The target was a bacterial UPF0033 domain-containing protein, possibly a single domain of it: MKEAKTDYTIDYFLNLEGEPCPFPAMKTVDAYDDMKDGEVIEIISDCPQSINNIPVDAKNRHHEILLVEQNGPTFRYVIRK

The starting binder was a nanobody (VHH): QVQLQESGGGVVGPGGSLRLACAFSGRSSSYYLFAWFRQTPGEERDFVAAISTYDDSTSYGDFVEGRFTITRDNAKNTVNLQMNFLKPEDTADYYCAAQGARGRVGEYNYWGQGTQVTVSS

This is the structural model for those sequences.
């Protein structure tokens, strides 16, 4: 597992590789409902639109974006609810 | 529909080596983590090793002490556990486990049938 730059532990995960746009954003919202406040989720997506959807939605919901990372075609988001 | 099948168990002498394999069904992106656990009769399962499907990062139980290595082979859809310098204490049933694409870290949803490793003195 890649080391994060800030101190946090991943509590929840969501691997959305292979999910076509725009579905990754919708599935991320679904996952938040399963989480407690303050928990941290790791989200993996290969949908290019996710960079414009997932962080924006997280900000609108007042979640904290801890990491946005791109590794080739794959995006990794770490978000605190 | 998810299937995990272990192989490679057997009997070896102390200090010997074994390589366990876990064949998994479907795409690796259908999983978040693969892991190996072990169990002796009457005891709870002990964590042995885990590997991430995203970046192949690994973790090991304290008792491993650098003797085991977990790897993935995406071409063969297998997760392997190389076990070196085996001790009698390593005698156990070894289980492959996996977390699906979504859920809480540490909650393994899928388990194999187990493969016996016996280290006899």
């Amino acid at each position: 597992m890649k080391e994060a730059k800030t101190d946090y532990t991943i509590d929840y995960f969501l691997n959305l590789e292979g999910e076509p746009c725009p579905f990754p954003a919708m599935k991320t919202v679904d996952a938040y409902d399963d989480m407690k406040d303050g928990e941290v989720i790791e989200i993996i997506s290969d949908c290019p639109q996710s960079i414009n959807n997932i962080p924006v939605d997280a900000k609108n919901r007042h979640h904290e974006i801890l990491l946005v990372e791109q590794n080739g075609p794959t995006f990794r988001y770490v978000i605190r609810k | 529909q998810v299937q995990l099948q272990e192989s490679g168990g057997g009997v070896v002498g102390p200090g010997g080596s074994l390589r366990l394999a876990c064949a998994f069904s479907g795409r690796s992106s259908s999983y978040y983590l693969f892991a190996w656990f072990r169990q002796t009769p009457g005891e709870e399962r002990d964590f042995v090793a885990a590997i991430s499907t995203y970046d192949d990062s690994t973790s090991y139980g304290d008792f491993v002490e650098g003797r085991f290595t977990i790897t993935r082979d995406n071409a063969k859809n297998t997760v392997n556990l190389q076990m070196n310098f085996l001790k009698p204490e390593d005698t156990a049933d070894y289980y492959c486990a996996a977390q699906g694409a979504r859920g809480r870290v540490g909650e393994y949803n899928y388990w194999g049938q187990g493969t016996q490793v016996t280290v006899s003195s």

Residues are numbered sequentially along each chain, not by an antibody convention. All structures and outcomes described here were predicted by computation, and none was measured in an experiment.

The site centered on a target strand running from Y12 to N15. The binder's CDR3 loop lay alongside it, with A101, G103 and V105 making backbone hydrogen bonds to target N15, F13 and D11, respectively. Binder R102 and R104 formed salt bridges with target D34 and E39. From CDR1, S29 touched target N15 and E17, and Y32 met target F13 and E42. From CDR2, Y54 rested against target I44, T74 and R76.

Each trial was compared with the parent sequence, meaning the best design up to that point.

## Trial 1: S52R and N109D

The substitutions S52R in CDR2 and N109D in CDR3 were predicted to improve binding, and both entered the parent sequence. S52 had made no steady contact, whereas the longer, positive R52 formed a salt bridge with target E42, despite lying near the like-charged target R76. Position 109 had no lasting contact before or after. The salt bridge was therefore the likelier cause, although neither substitution was tried alone.

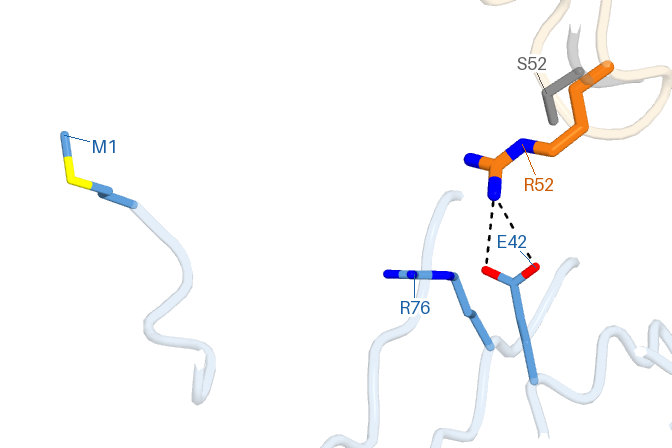
S52R is shown with the old side chain in gray, the new one in orange, and target M1, E42 and R76 in blue. Each close-up shows one of several predicted models, with close polar atoms joined by dashes; the text counts only contacts that most of the models share.

## Trial 2: R52H and A101L

With R52H and A101L, predicted binding was much weaker. Histidine, shorter than arginine and mostly uncharged, lost the salt bridge to target E42. L101 kept the backbone hydrogen bond to target N15 and added packing against it. The lost charge pair offered one explanation, but the leucine could also have carried a cost.

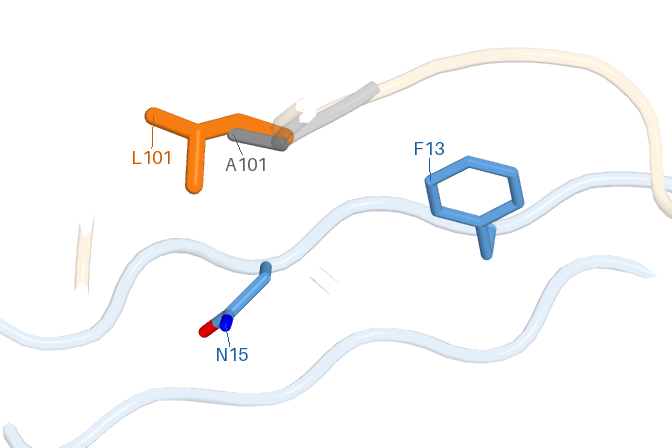
Binder A101L is shown beside target F13 and N15.

## Trial 3: G100V and G103M

Replacing two CDR3 glycines, through G100V and G103M, gave a design that ranked far worse. G100 had only grazed target F13, while G103 had hydrogen-bonded to its backbone. The variant could not be placed reliably on the target. Glycine permits close approach and unusual backbone angles, so either new side chain might have disturbed the loop.

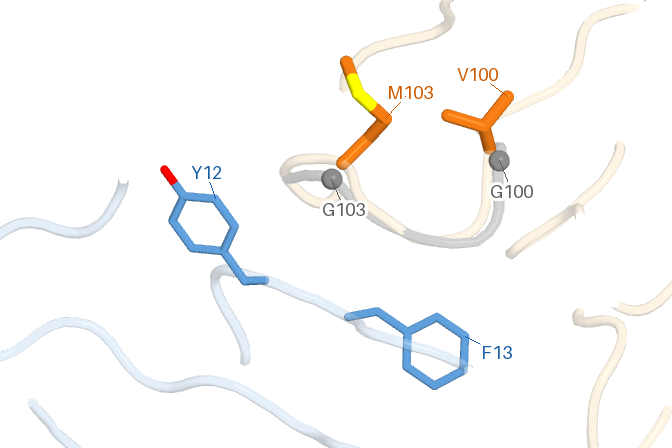
G100V and G103M appear with target Y12 and F13.

## Trial 4: Y31F and G103M

Pairing Y31F in CDR1 with G103M was predicted to impair binding severely, and the binding arrangement became uncertain. Y31 had bonded to target N15 through its backbone, which phenylalanine could in principle still do. Suspicion thus fell on G103M, shared with the previous trial, which put a long side chain where the binder paired with target F13.

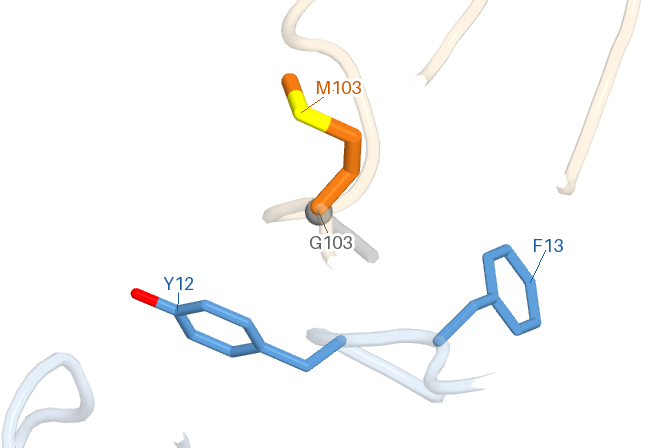
G103M is drawn next to target Y12 and F13.

## Trial 5: S29A and G103L

The variant carrying S29A and G103L ranked far worse. In the parent sequence, S29 lay against target E17 and G103 paired with target F13. No dependable complex emerged to show what became of these contacts, but a branched leucine plausibly kept the two backbones apart.

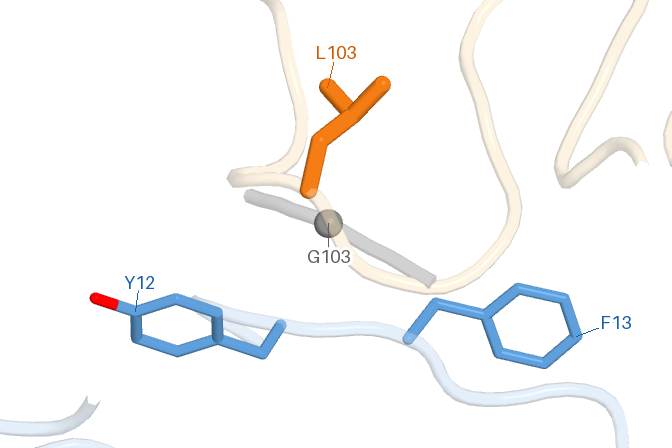
Target Y12 and F13 are shown with binder G103L.

## Trial 6: R52K and R102L

R52K together with R102L was expected to reduce affinity. K52 preserved the salt bridge to target E42. R102 had lain against target Y12, L14 and A31, hydrogen-bonded to Y12 and the D30 backbone, and paired with D34; leucine retained only the L14 contact. Elsewhere, binder T53 and Y54 gained hydrogen bonds to target N15 and E42, while Y54 left target T74. The shrunken footprint at position 102 seemed the most probable cause.

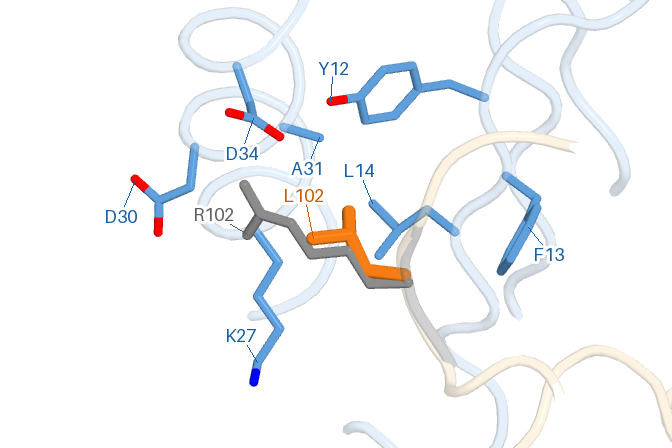
R102L is shown among target residues including Y12, L14, D30, A31 and D34.

## Trial 7: R52Q and G103W

Predicted binding was far weaker after R52Q and G103W, and the binder's position was unresolved. Glutamine removed the charge that had paired with target E42, while tryptophan put the largest side chain at the backbone contact with target F13. Either could have accounted for the result.

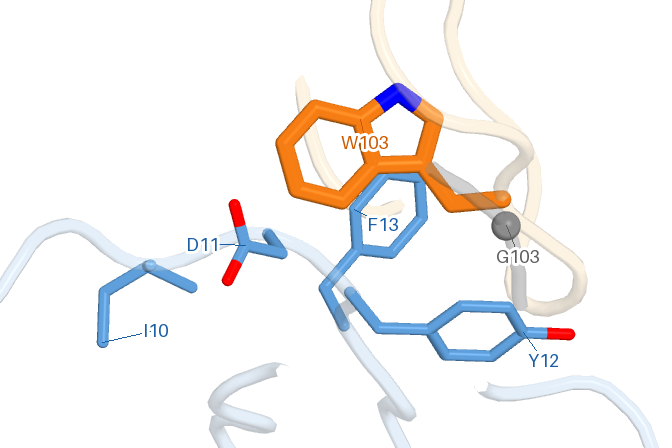
G103W is overlaid on the parent sequence's pose, beside target I10, D11, Y12 and F13.

## Trial 8: S29A and G103P

The combination of S29A and G103P was predicted to impair binding greatly. It yielded no trustworthy complex, leaving only chemical reasoning. Alanine removed a hydroxyl near target E17. Proline, which restricts the backbone and lacks an amide hydrogen, seemed especially ill suited to pairing with target F13.

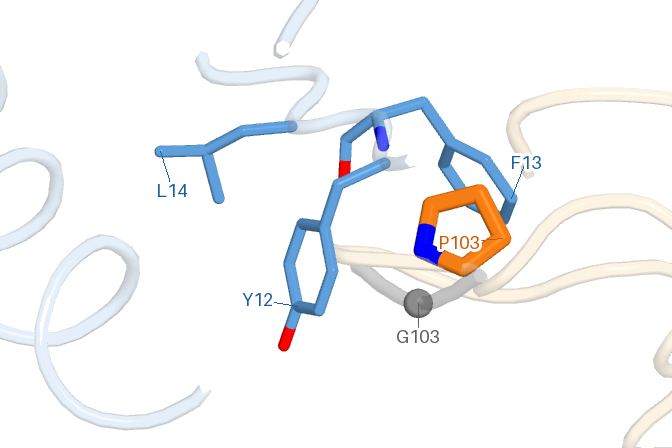
G103P is superimposed on the parent sequence's pose, with target Y12, F13 and L14.

## Trial 9: Y54N and G103Q

With Y54N and G103Q, the design ranked far worse and had no well-defined placement. The Y54 ring had covered target I44, T74 and R76, a surface that a small, polar asparagine would struggle to match. Glutamine at 103, opposite target F13, fared no better than the hydrophobic residues had, although its effect could not be separated from that of Y54N.

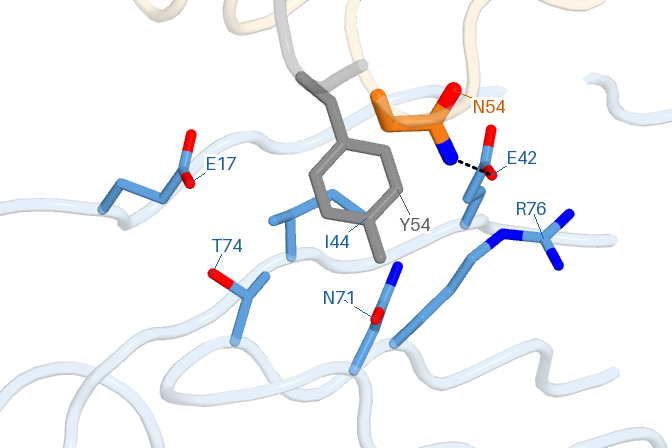
Y54N appears with target residues including I44, N71, T74 and R76.

## Trial 10: Y32D and R104Q

Y32D and R104Q were expected to reduce affinity sharply. Y32 had contacted target F13 and E42, and R104 had engaged target Y12, E39 and the D34 backbone. The new contacts could not be established, but both substitutions made the binder more negative near acidic target residues. Aspartate could have repelled E42, and glutamine could not form a salt bridge with E39.

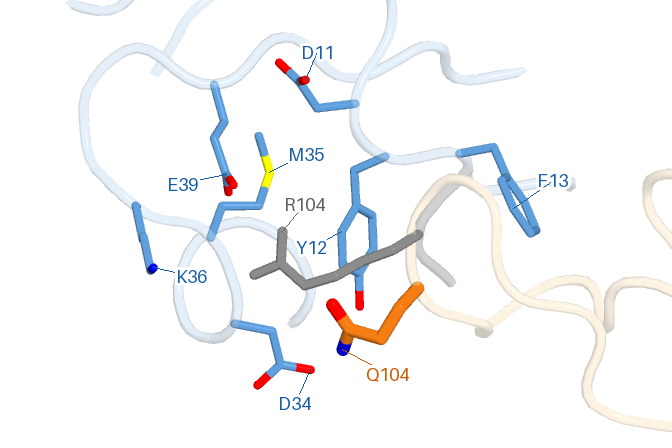
R104Q is laid onto the parent sequence's pose, near target Y12, D34 and E39.

## Trial 11: R102K and R104G

After R102K and R104G, predicted binding was much weaker, with no reliable model of the complex. Lysine kept the charge that had paired with target D34 but lacked arginine's flat, hydrogen-bonding guanidinium group. Glycine removed the whole side chain that had reached target Y12 and E39. Together they may have loosened the hold of CDR3.

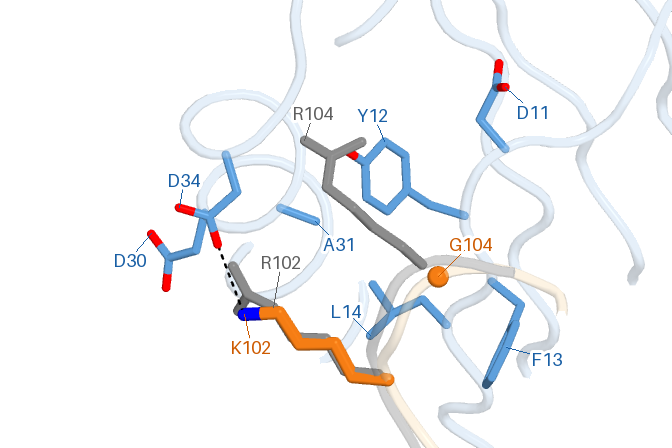
R102K and R104G are shown with target residues including Y12, L14 and D34.

## Trial 12: R102P and G103S

The design bearing R102P and G103S ranked far worse, and its orientation on the target was uncertain. Proline could not reproduce the arginine's reach to target Y12, A31 and D34, and may have distorted the neighboring backbone bond to F13. That left open whether even a small serine was too much at 103.

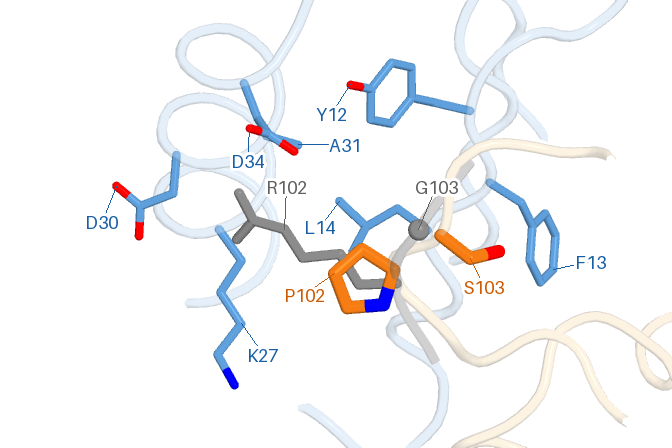
R102P and G103S are drawn near target Y12, F13, A31 and D34.

## Trial 13: Y32R and R102W

Y32R with R102W was predicted to improve binding, and both joined R52 and D109 in the parent sequence. R32 stayed against target F13 and replaced the tyrosine's hydrogen bond to E42 with a salt bridge. W102 gave up the arginine's polar bonds, including the bridge to target D34, but spread across Y12, F13, L14 and A31.

Binder Y54 also gained packing and hydrogen bonds with target N71, while R104 lost its bond to the target D34 backbone. Credit could not be divided, but a positive charge at 102 was evidently dispensable in this setting.

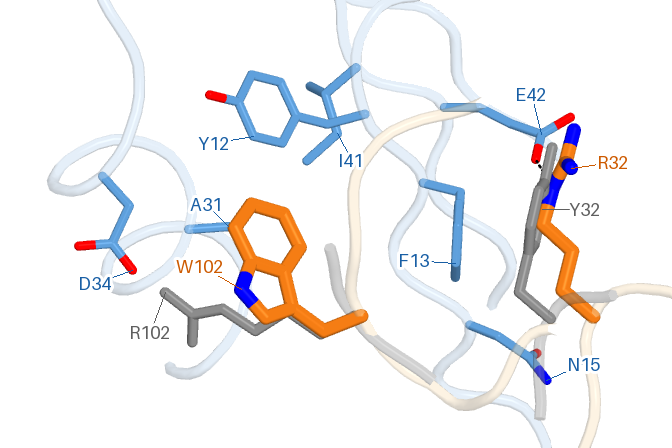
Y32R and R102W appear with target residues including Y12, F13, A31 and E42.

## Trial 14: S29H and Q99F

Introducing S29H and Q99F was expected to reduce affinity greatly. S29 had touched target E17 and made a backbone hydrogen bond to N15, and Q99 in CDR3 had rested on target F13. Either new ring might have crowded the interface, but there was no credible bound structure to confirm this.

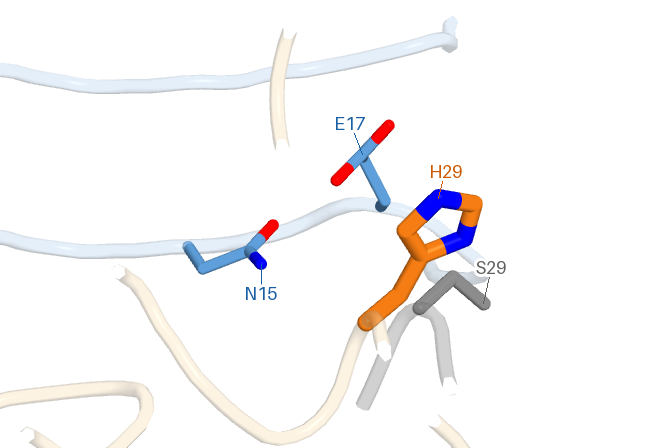
S29H is shown beside target N15 and E17.

## Trial 15: R32Y and W102M

The reversion R32Y, combined with W102M, ranked worse. The salt bridge to target E42 became a hydrogen bond again, and methionine touched target Y12 and L14 but not F13 or A31. Binder Y54 lost its contacts with target N71, although R104 regained the target D34 backbone. Like the earlier leucine, methionine suggested that hydrophobicity at 102 was insufficient without broad coverage.

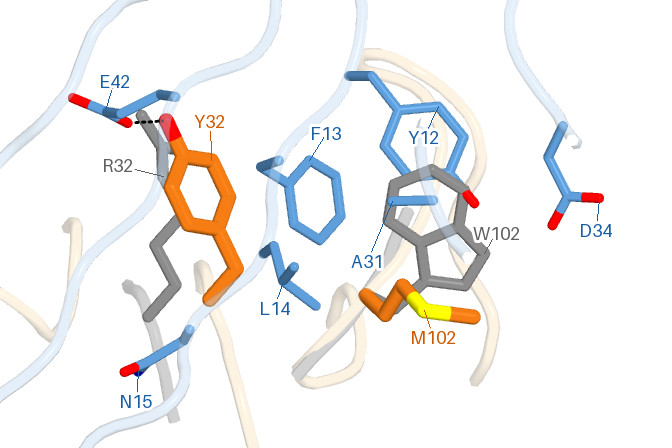
R32Y and W102M are drawn with target residues including Y12, F13, L14 and E42.

## Trial 16: S29N and A101K

Predicted binding was stronger with S29N and A101K, and both were carried forward. Each position kept its backbone hydrogen bond to target N15. N29 added a hydrogen bond to target E17, and K101 reached target E19 to form a salt bridge. Either or both may have helped by engaging this acidic loop while preserving the existing contacts.

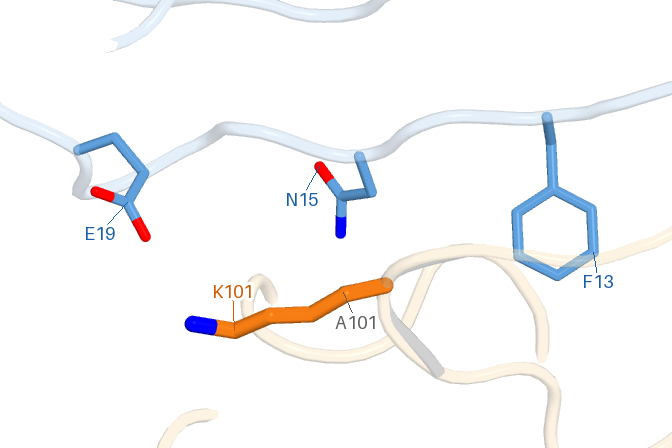
A101K is shown with target F13, N15 and E19.

## Trial 17: G100E and V105N

G100E and V105N were predicted to impair binding severely. V105 had nestled against target I10, D11 and Y12. Asparagine kept the D11 contacts and hydrogen-bonded to the I10 backbone, but lost the packing with I10 and Y12. E100 only brushed target F13 and brought negative charge toward an acidic site.

Binder N29 also lost its contacts with target N15 and E17, while K101 gained contacts with both. This rearrangement suggested an effect extending beyond the substituted positions.

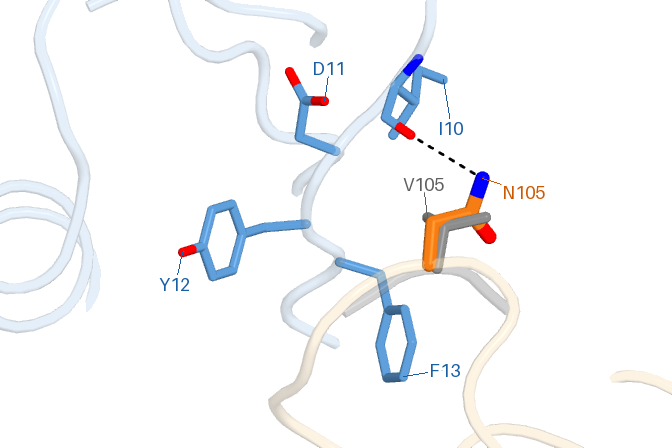
V105N appears beside target I10, D11, Y12 and F13.

## Trial 18: G100A and K101S

With G100A and K101S, the design ranked far worse. S101 kept the backbone bond to target N15 but lost the salt bridge to E19, and A100, like glycine, scarcely met target F13. The contacts did not fully explain so large a drop, and a need for glycine's flexibility at 100 remained possible.

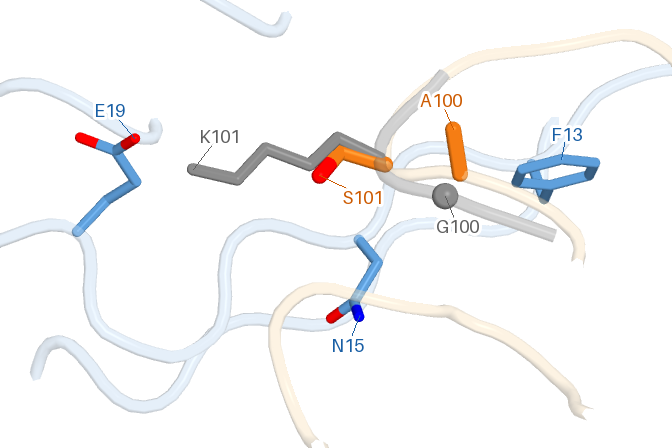
G100A and K101S are shown with target F13, N15 and E19.

## The resulting design

The best design came from trial 16 and carried S29N, Y32R, S52R, A101K, R102W and N109D. It ranked far better than the starting nanobody, and its interface was predicted with confidence.

Its sequence was: QVQLQESGGGVVGPGGSLRLACAFSGRSNSYRLFAWFRQTPGEERDFVAAIRTYDDSTSYGDFVEGRFTITRDNAKNTVNLQMNFLKPEDTADYYCAAQGKWGRVGEYDYWGQGTQVTVSS

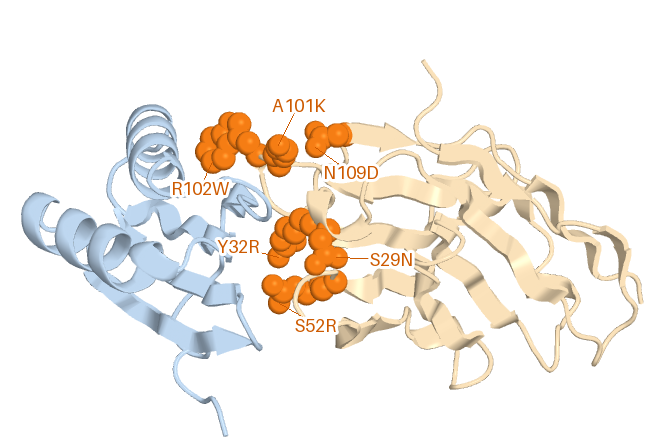
The whole complex is shown with the target in pale blue, the binder in pale orange, and the side chains that differ from the start as orange spheres.

The predictions favored a binder whose CDR3 backbone paired with target N15, F13 and D11 through positions 101, 103 and 105. Around this core they favored long, positive side chains facing acidic target residues: R32 and R52 at E42, K101 at E19, and R104 at E39. Packing came from a broad aromatic W102 over target Y12, F13, L14 and A31, a compact hydrophobic V105 beside target I10, and Y54 across target I44, N71, T74 and R76. Modest polar side chains completed the interface, with N29 at target E17 and Q99 at target F13.

Because substitutions came in pairs, these individual preferences remained inferences. The predictions disfavored variants that removed the positive charge at 52, 101 or 104, placed acidic residues at 32 or 100, or put leucine or methionine at 102. Most consistently, they favored keeping glycine at binder positions 100 and 103, since every variant that replaced either ranked far worse.